Fitting a nanobody to the surface of a HicB antitoxin

A surface that mixes acidic and hydrophobic side chains poses a chemical problem. Hydrophobic groups gain from being covered, whereas carboxylates give up water reluctantly and need polar partners in return. Such a site, built from strands and their adjoining loops, lies on the type II toxin-antitoxin system HicB family antitoxin of Roseiconus nitratireducens. All structures and binding effects described here are computed predictions, and none is an experimental measurement.

The target sequence is: MRRHVFQALLTPDEECGGYTICALHYPGVVSEGETLEEAKEGISEAFLAMLESRVAHGESMMYSDLPVVEQEENSRVIRIVVDG

The starting nanobody is: QVQLVETGGGLVQAGGSLRLSCAASGNIIYVLTMGWYRQAPGKQRELVAAIKILGSTKYADSVQGRFTISRDNAKNAVYLQMNSLTPEDTAVYFCNADVLLDVRNPRTYKYWGQGTQVTVSS

Modelled complex:
Amino acid sequence: MRRHVFQALLTPDEECGGYTICALHYPGVVSEGETLEEAKEGISEAFLAMLESRVAHGESMMYSDLPVVEQEENSRVIRIVVDG
Amino acid sequence: QVQLVETGGGLVQAGGSLRLSCAASGNIIYVLTMGWYRQAPGKQRELVAAIKILGSTKYADSVQGRFTISRDNAKNAVYLQMNSLTPEDTAVYFCNADVLLDVRNPRTYKYWGQGTQVTVSS
Repeated sequence: MRRHVFQALLTPDEECGGYTICALHYPGVVSEGETLEEAKEGISEAFLAMLESRVAHGESMMYSDLPVVEQEENSRVIRIVVDG
Repeated sequence: QVQLVETGGGLVQAGGSLRLSCAASGNIIYVLTMGWYRQAPGKQRELVAAIKILGSTKYADSVQGRFTISRDNAKNAVYLQMNSLTPEDTAVYFCNADVLLDVRNPRTYKYWGQGTQVTVSS
């Protein structure tokens, strides 16, 4: 029902294959996956778990948007949209 | 400012075991994938094992079943348990890690340690 948007750093993993993904403004919200979609699902699940446990905690940094600018680097910032 | 320091190398007889350790230090937001590579004289550096932040691993075929990679995220450390060593495992072993240093400039940087010598005598 509620929609959340946050920024994450996505890094293709050349050693193990697949991807590693970590939230920029929510410490400890990280995941991995064999495909981009698996990594995005994993960090979405980690984010929702963080929200559920943070009912009494504060908050996070608010960071408005980082530009998602280029694909030439090994890693890039992307936006994750989570409904829950 | 980030340093990776390997320890645990040395001389061991064939059939023996060694445990390598590597810890990343510095002002680090996340340590992501960590790994071990090795390079024997006259050969190219090759992946030995790598481990992602949630524990997914990959091993070179030549070490599968004999070596075990593990990590301790509280210490930003990675370990390589090497069992059933043979002279073909003789090499300099290098630790590496992908790190995020600053959320305001979000990039992944790869750092390497200085290497530790492993020598397996027959």

Residues are numbered sequentially along each chain, without an antibody numbering scheme. The nanobody, or binder, meets the target mainly through its loops CDR1, CDR2 and CDR3. Each trial edits the best design so far, called the reference, and is compared with it.

Trial 1 changes leucine 54 to aspartate in CDR2, where the leucine packs against target Ser31 and Glu32. The predicted verdict is a large loss. The variant finds no reliable binding arrangement, so its contacts cannot be read. A carboxylate beside target Glu32 would probably be repelled, and it also removes a hydrophobic surface.

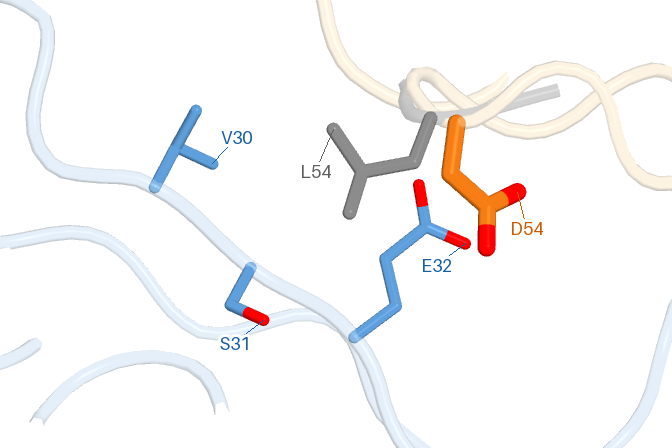
Leucine 54 to aspartate near target Val30, Ser31 and Glu32, with the old side chain gray, the new one orange and target residues blue. In every panel, a dashed line is a polar contact in that particular model; the text goes by what most predictions agree on, which may be fewer bonds.

Trial 2 changes the same leucine 54 to phenylalanine, again over target Ser31 and Glu32. Predicted affinity falls relative to the reference, and the placement is again uncertain. Hydrophobicity alone seems insufficient here, perhaps because a broad, rigid ring fits less well than a branched chain.

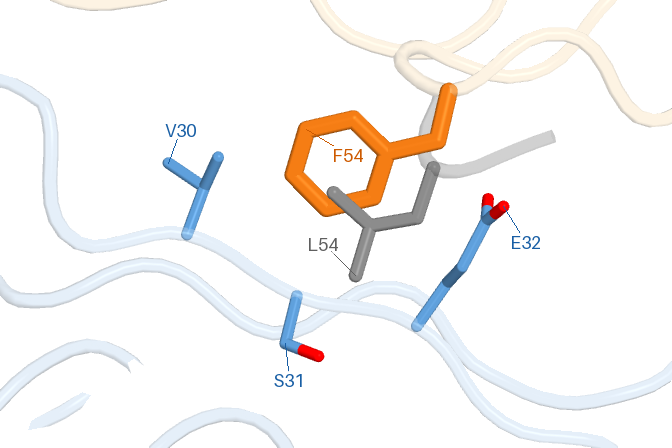
Leucine 54 to phenylalanine, with target Val30, Ser31 and Glu32.

Trial 3 changes proline 106 to glutamate in CDR3, where the proline rests on target Leu24 and Val77. The edit is predicted to disfavor binding. No trustworthy complex emerges, but a charge is a poor partner for these hydrocarbon side chains, and the loop probably loses the restraint of the proline ring.

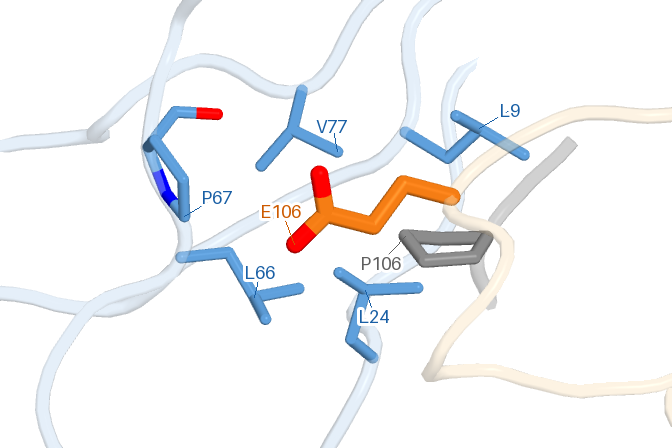
Proline 106 to glutamate, laid onto the earlier design's pose, with target Leu9, Leu24, Leu66, Pro67 and Val77.

Trial 4 combines isoleucine 29 to valine in CDR1 with asparagine 96 to lysine in CDR3. Neither original residue touches the target consistently. With both edits adopted, the target is expected to be held more tightly. Binder Lys96 forms a salt bridge with target Glu15, while Val29 stays out of contact. Some contacts lapse, including the packing of binder Tyr37 on Glu15. The charge pair is the likeliest source of the gain, although neither edit is tested alone. Both enter the reference.

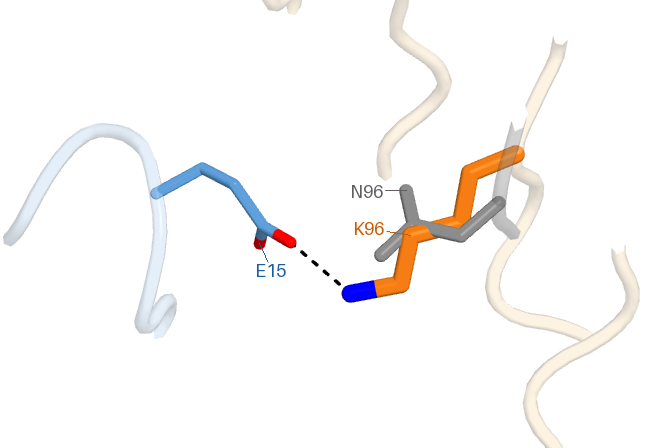
Asparagine 96 to lysine, with target Glu15.

Trial 5 changes glycine 55 to proline in CDR2, where the glycine backbone hydrogen-bonds to target Glu32. The prediction is reduced binding. The proline only grazes Glu32, and other contacts shift, with binder Tyr37 losing its hydrogen bond to target Glu15. Proline has no amide hydrogen to donate and cannot adopt many of glycine's conformations, either of which could spoil this turn.

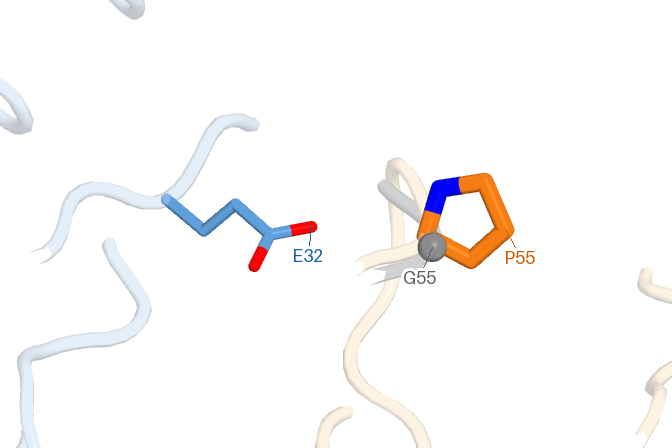
Glycine 55 to proline, with target Glu32.

Trial 6 changes proline 106 to asparagine, replacing the ring that lies on target Leu24 and Val77. The computed verdict is a loss. The asparagine keeps Val77 but leaves Leu24, and binder Gly55 loses its bond to target Glu32. Binder Thr108 and Lys110 gain a backbone hydrogen bond and a salt bridge, respectively, with target Glu72, but these apparently do not compensate.

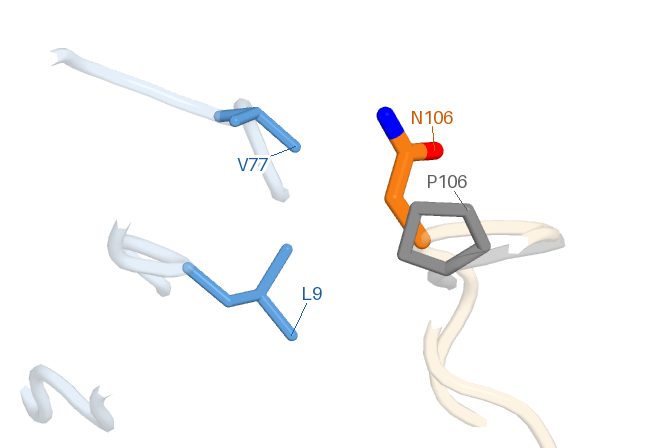
Proline 106 to asparagine, with the old binder laid onto the new pose beside target Leu9 and Val77.

Trial 7 pairs tyrosine 30 to histidine in CDR1 with valine 103 to isoleucine in CDR3. The tyrosine packs on target Cys22, Ala23 and Val30 and hydrogen-bonds to the backbone of Ala23 and Tyr26; the valine touches target Leu24. Modelled affinity drops below that of the reference. The histidine keeps much of the packing and adds target Pro27 but loses the bond to Tyr26, while the isoleucine still meets Leu24. The shorter ring may be responsible, though the two edits cannot be separated.

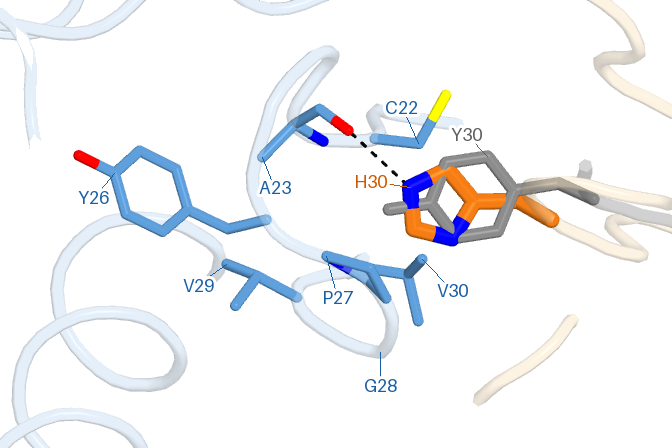
Tyrosine 30 to histidine, with target Cys22, Ala23 and Tyr26 through Val30.

Trial 8 returns to leucine 54 to aspartate, now in the reference carrying Lys96. Here the leucine packs on target Ser31 and Glu32 and also bonds to Glu32 through its backbone. The edit is predicted to disfavor binding strongly, and once more no dependable complex forms. The added positive charge elsewhere evidently does not offset an acid at this position.

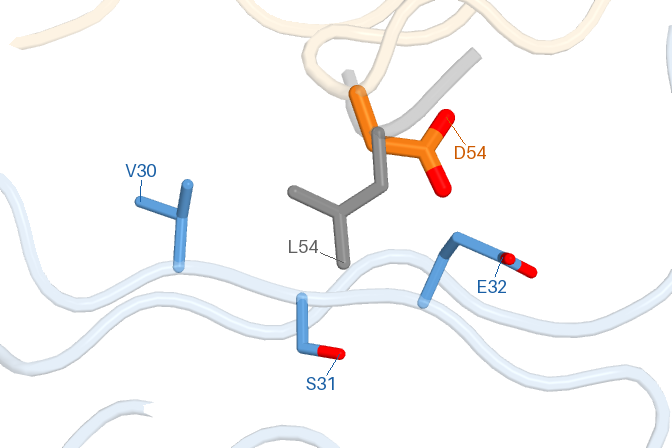
Leucine 54 to aspartate, with target Val30, Ser31 and Glu32.

Trial 9 combines isoleucine 53 to leucine in CDR2 with proline 106 to arginine. The isoleucine covers target Thr20 and Val30, and the proline covers target Leu24 and Val77. This pair is expected to hold the target more weakly. The leucine loses Thr20, and binder Ser56 loses a backbone bond to target Glu32. The arginine keeps the proline's partners, adds target Leu66 and bonds to the backbone of Leu66 and Pro67. Poorer CDR2 packing or a looser CDR3 could outweigh these additions.

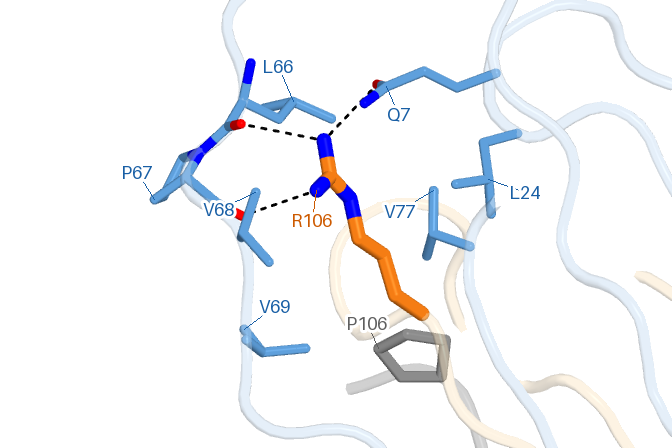
Proline 106 to arginine, with target residues including Leu24, Leu66, Pro67 and Val77.

Trial 10 changes arginine 107 to isoleucine in CDR3. The arginine pairs with target Glu73 in the starting design but has no persistent partner in the present reference. The prediction is enhanced binding. The isoleucine makes no lasting contact either, although neighboring binder Thr108 gains a hydrogen bond to target Arg76. The contacts offer little explanation; possibly the branched residue steadies the loop. The edit is carried forward.

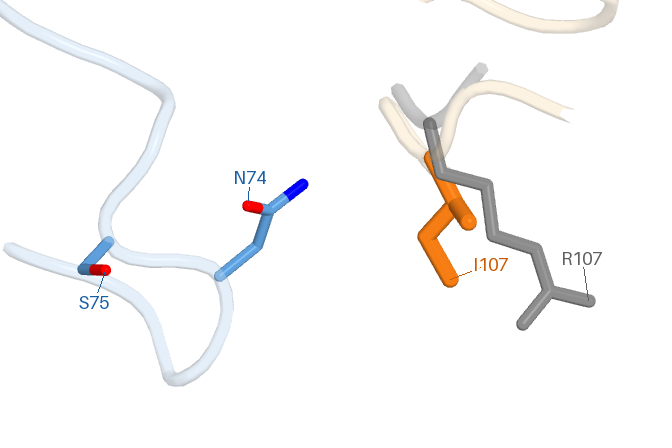
Arginine 107 to isoleucine, with target Asn74 and Ser75.

Trial 11 joins tyrosine 30 to aspartate with lysine 52 to tyrosine in CDR2. Binder Tyr30 packs on target Cys22 and Val30 and bonds to the Ala23 backbone. The lysine lies against target Asp13, Cys16 and Glu32, bonds to the Gly17 backbone and forms a salt bridge with Glu32. The predicted verdict is a large loss, with no convincing bound arrangement. Replacing a packed ring with an acid and removing a cation from between acids could each be costly, but their shares are unknown.

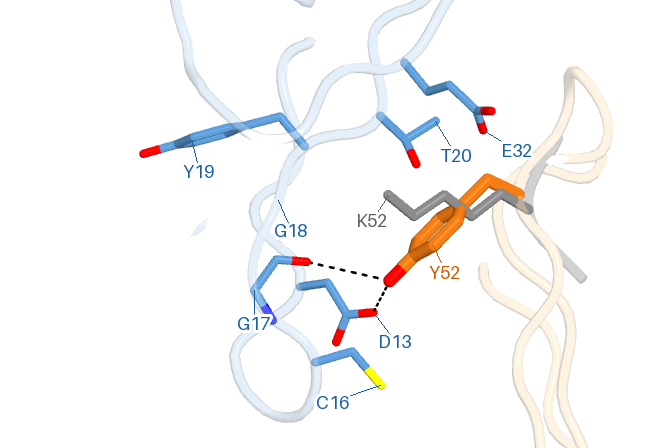
Lysine 52 to tyrosine, with target Asp13, Cys16 through Thr20, and Glu32.

Trial 12 changes only tyrosine 30 to arginine, at its seat on target Cys22, Val30 and the Ala23 backbone. Computed affinity decreases. The arginine keeps these contacts and adds packing and a hydrogen bond at target Pro27, while binder Thr108 trades target Arg76 for Thr11. The contacts do not explain the decline, but a flexible, charged chain may suit this largely nonpolar spot less well than an aromatic ring.

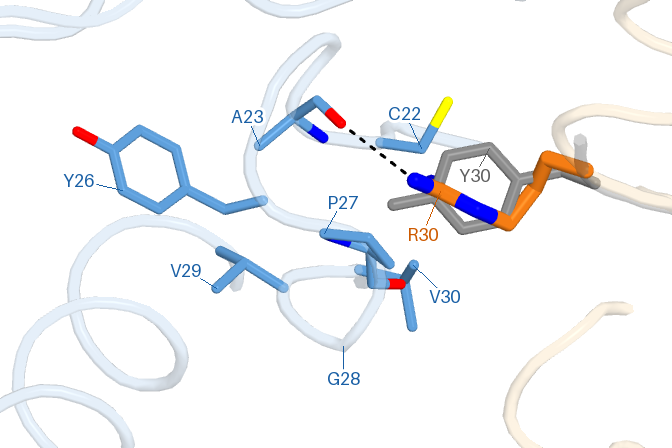
Tyrosine 30 to arginine, with target Cys22, Ala23 and Tyr26 through Val30.

Trial 13 changes proline 106 to glycine, removing the side chain that meets target Leu24 and Val77. The edit is predicted to work against binding. The glycine makes a backbone hydrogen bond to target Gln71 but loses the hydrophobic packing. As glutamate and asparagine also fare worse, the proline probably supplies both a nonpolar surface and a useful loop shape.

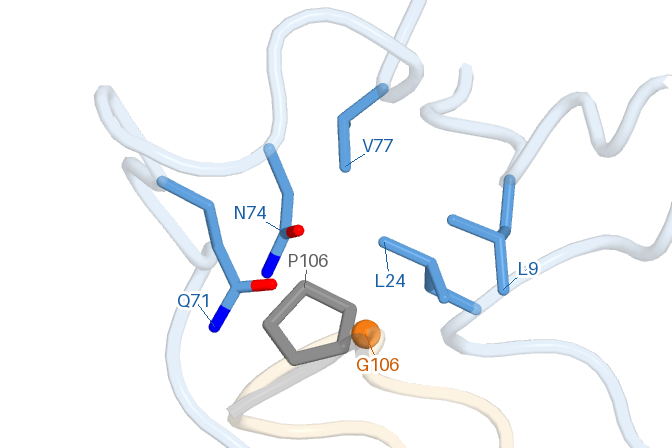
Proline 106 to glycine, with target Leu9, Leu24, Gln71, Asn74 and Val77.

Trial 14 changes threonine 108 to proline in CDR3, where the threonine hydrogen-bonds to target Arg76. With this edit, the target is expected to be gripped more tightly. The proline gives up that bond and packs on target Leu9. Covering a leucine and stiffening the loop are plausibly worth more than a hydrogen bond whose partner varies between designs. The proline joins the reference.

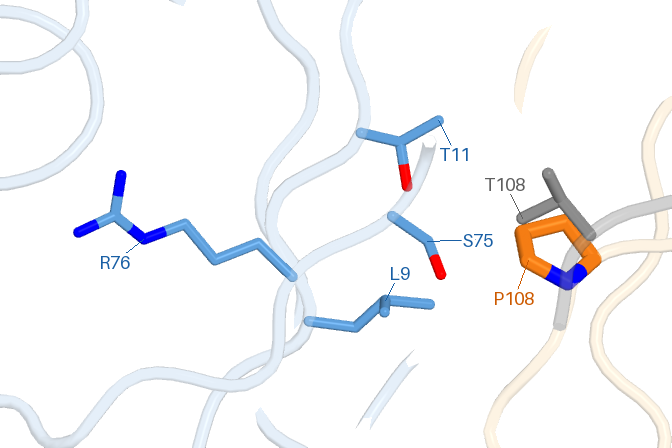
Threonine 108 to proline, with target Leu9, Thr11, Ser75 and Arg76.

Trial 15 changes lysine 52 to histidine. The lysine touches target Asp13, Cys16 and Gly17 and pairs its charge with Glu32. The prediction is weaker binding. The histidine keeps these neighbors and hydrogen-bonds to both acids, but the salt bridge disappears, as do the backbone bonds from binder Leu54 and Gly55 to Glu32. A mostly neutral ring seems an inadequate substitute for a full positive charge here.

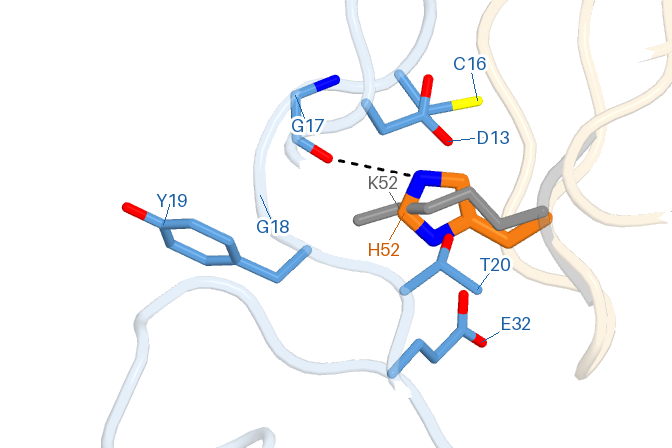
Lysine 52 to histidine, with target Asp13, Cys16 through Thr20, and Glu32.

Trial 16 combines leucine 54 to alanine with isoleucine 107 to serine. The leucine sits on target Ser31 and Glu32, and in this reference the isoleucine packs on target Glu72. The modelled verdict is a loss. The alanine retains the leucine's partners and backbone bond, the serine makes no stable contact, and binder Ala50 leaves target Glu15. Both edits remove hydrocarbon surface, so either could contribute.

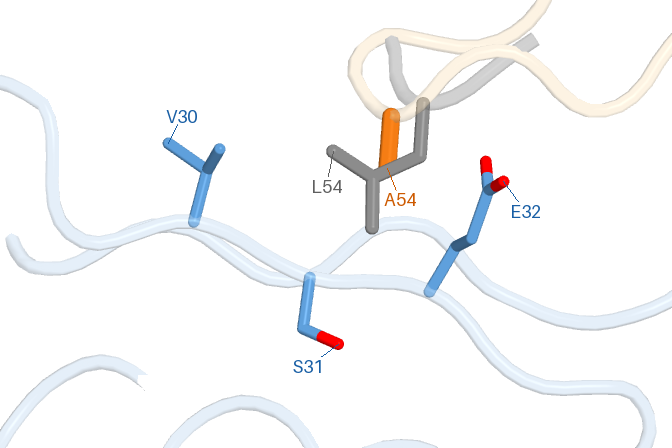
Leucine 54 to alanine, with target Val30, Ser31 and Glu32.

Trial 17 pairs isoleucine 53 to leucine with proline 106 to serine. The isoleucine packs on target Thr20 and Val30, and the proline now contacts target Leu24, Val69, Gln71 and Val77. Predicted affinity falls far below that of the reference. The leucine again misses Thr20, the serine merely brushes target Leu9, Leu24 and Val77, and binder Leu54 and Gly55 lose their backbone bonds to Glu32. Weakening two loops together may explain the size of the loss, though neither edit is isolated.

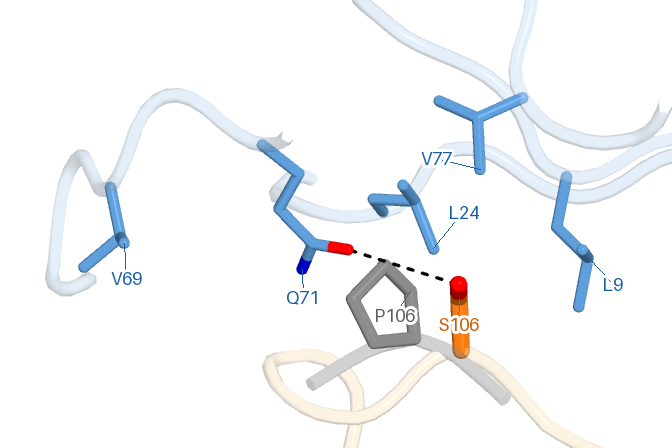
Proline 106 to serine, with target Leu9, Leu24, Val69, Gln71 and Val77.

The best design is the reference established in trial 14. It carries isoleucine 29 to valine, asparagine 96 to lysine, arginine 107 to isoleucine and threonine 108 to proline. It is predicted to bind far better than the starting nanobody, although confidence in its modelled interface is only moderate.

The final sequence is: QVQLVETGGGLVQAGGSLRLSCAASGNIVYVLTMGWYRQAPGKQRELVAAIKILGSTKYADSVQGRFTISRDNAKNAVYLQMNSLTPEDTAVYFCKADVLLDVRNPIPYKYWGQGTQVTVSS

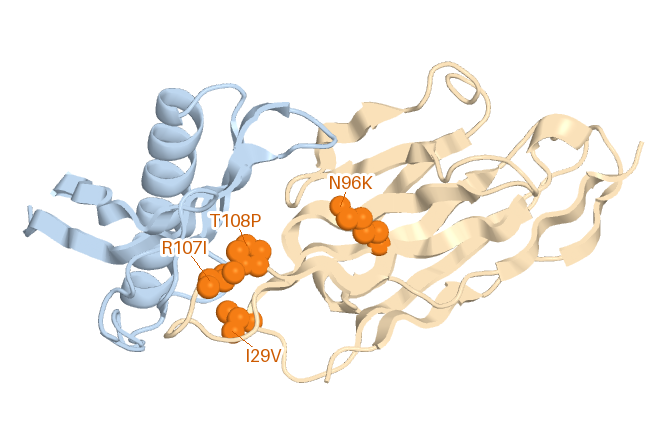
The final complex, with the target pale blue, the binder pale orange and the side chains that differ from the start as orange spheres.

At this target's acidic residues, the predictions favor well-placed cations and hydrogen-bond donors. Binder Lys52 pairs with target Glu32, supported by Ser56 and the backbone of Leu54 and Gly55. Binder Lys96 and Tyr37 meet target Glu15, and binder Thr33 bonds to target Asp13. At the nonpolar patches, they favor closely fitting rings and branched chains: binder Tyr30 on target Cys22 and Val30, Ile53 on Thr20 and Val30, Pro106 on Leu24 and Val77, and Pro108 on Leu9. Leucine is the preferred residue tried at binder position 54, and isoleucine improves on arginine at 107.

The predictions argue against an acid or a bulky ring at binder position 54, proline at 55, loss of the charge at 52, and polar or flexible replacements at 30 and 106. They also discourage adding positive charge simply because the target is acidic, or judging an edit by its new hydrogen bonds alone. Each side chain has to suit the particular patch it covers.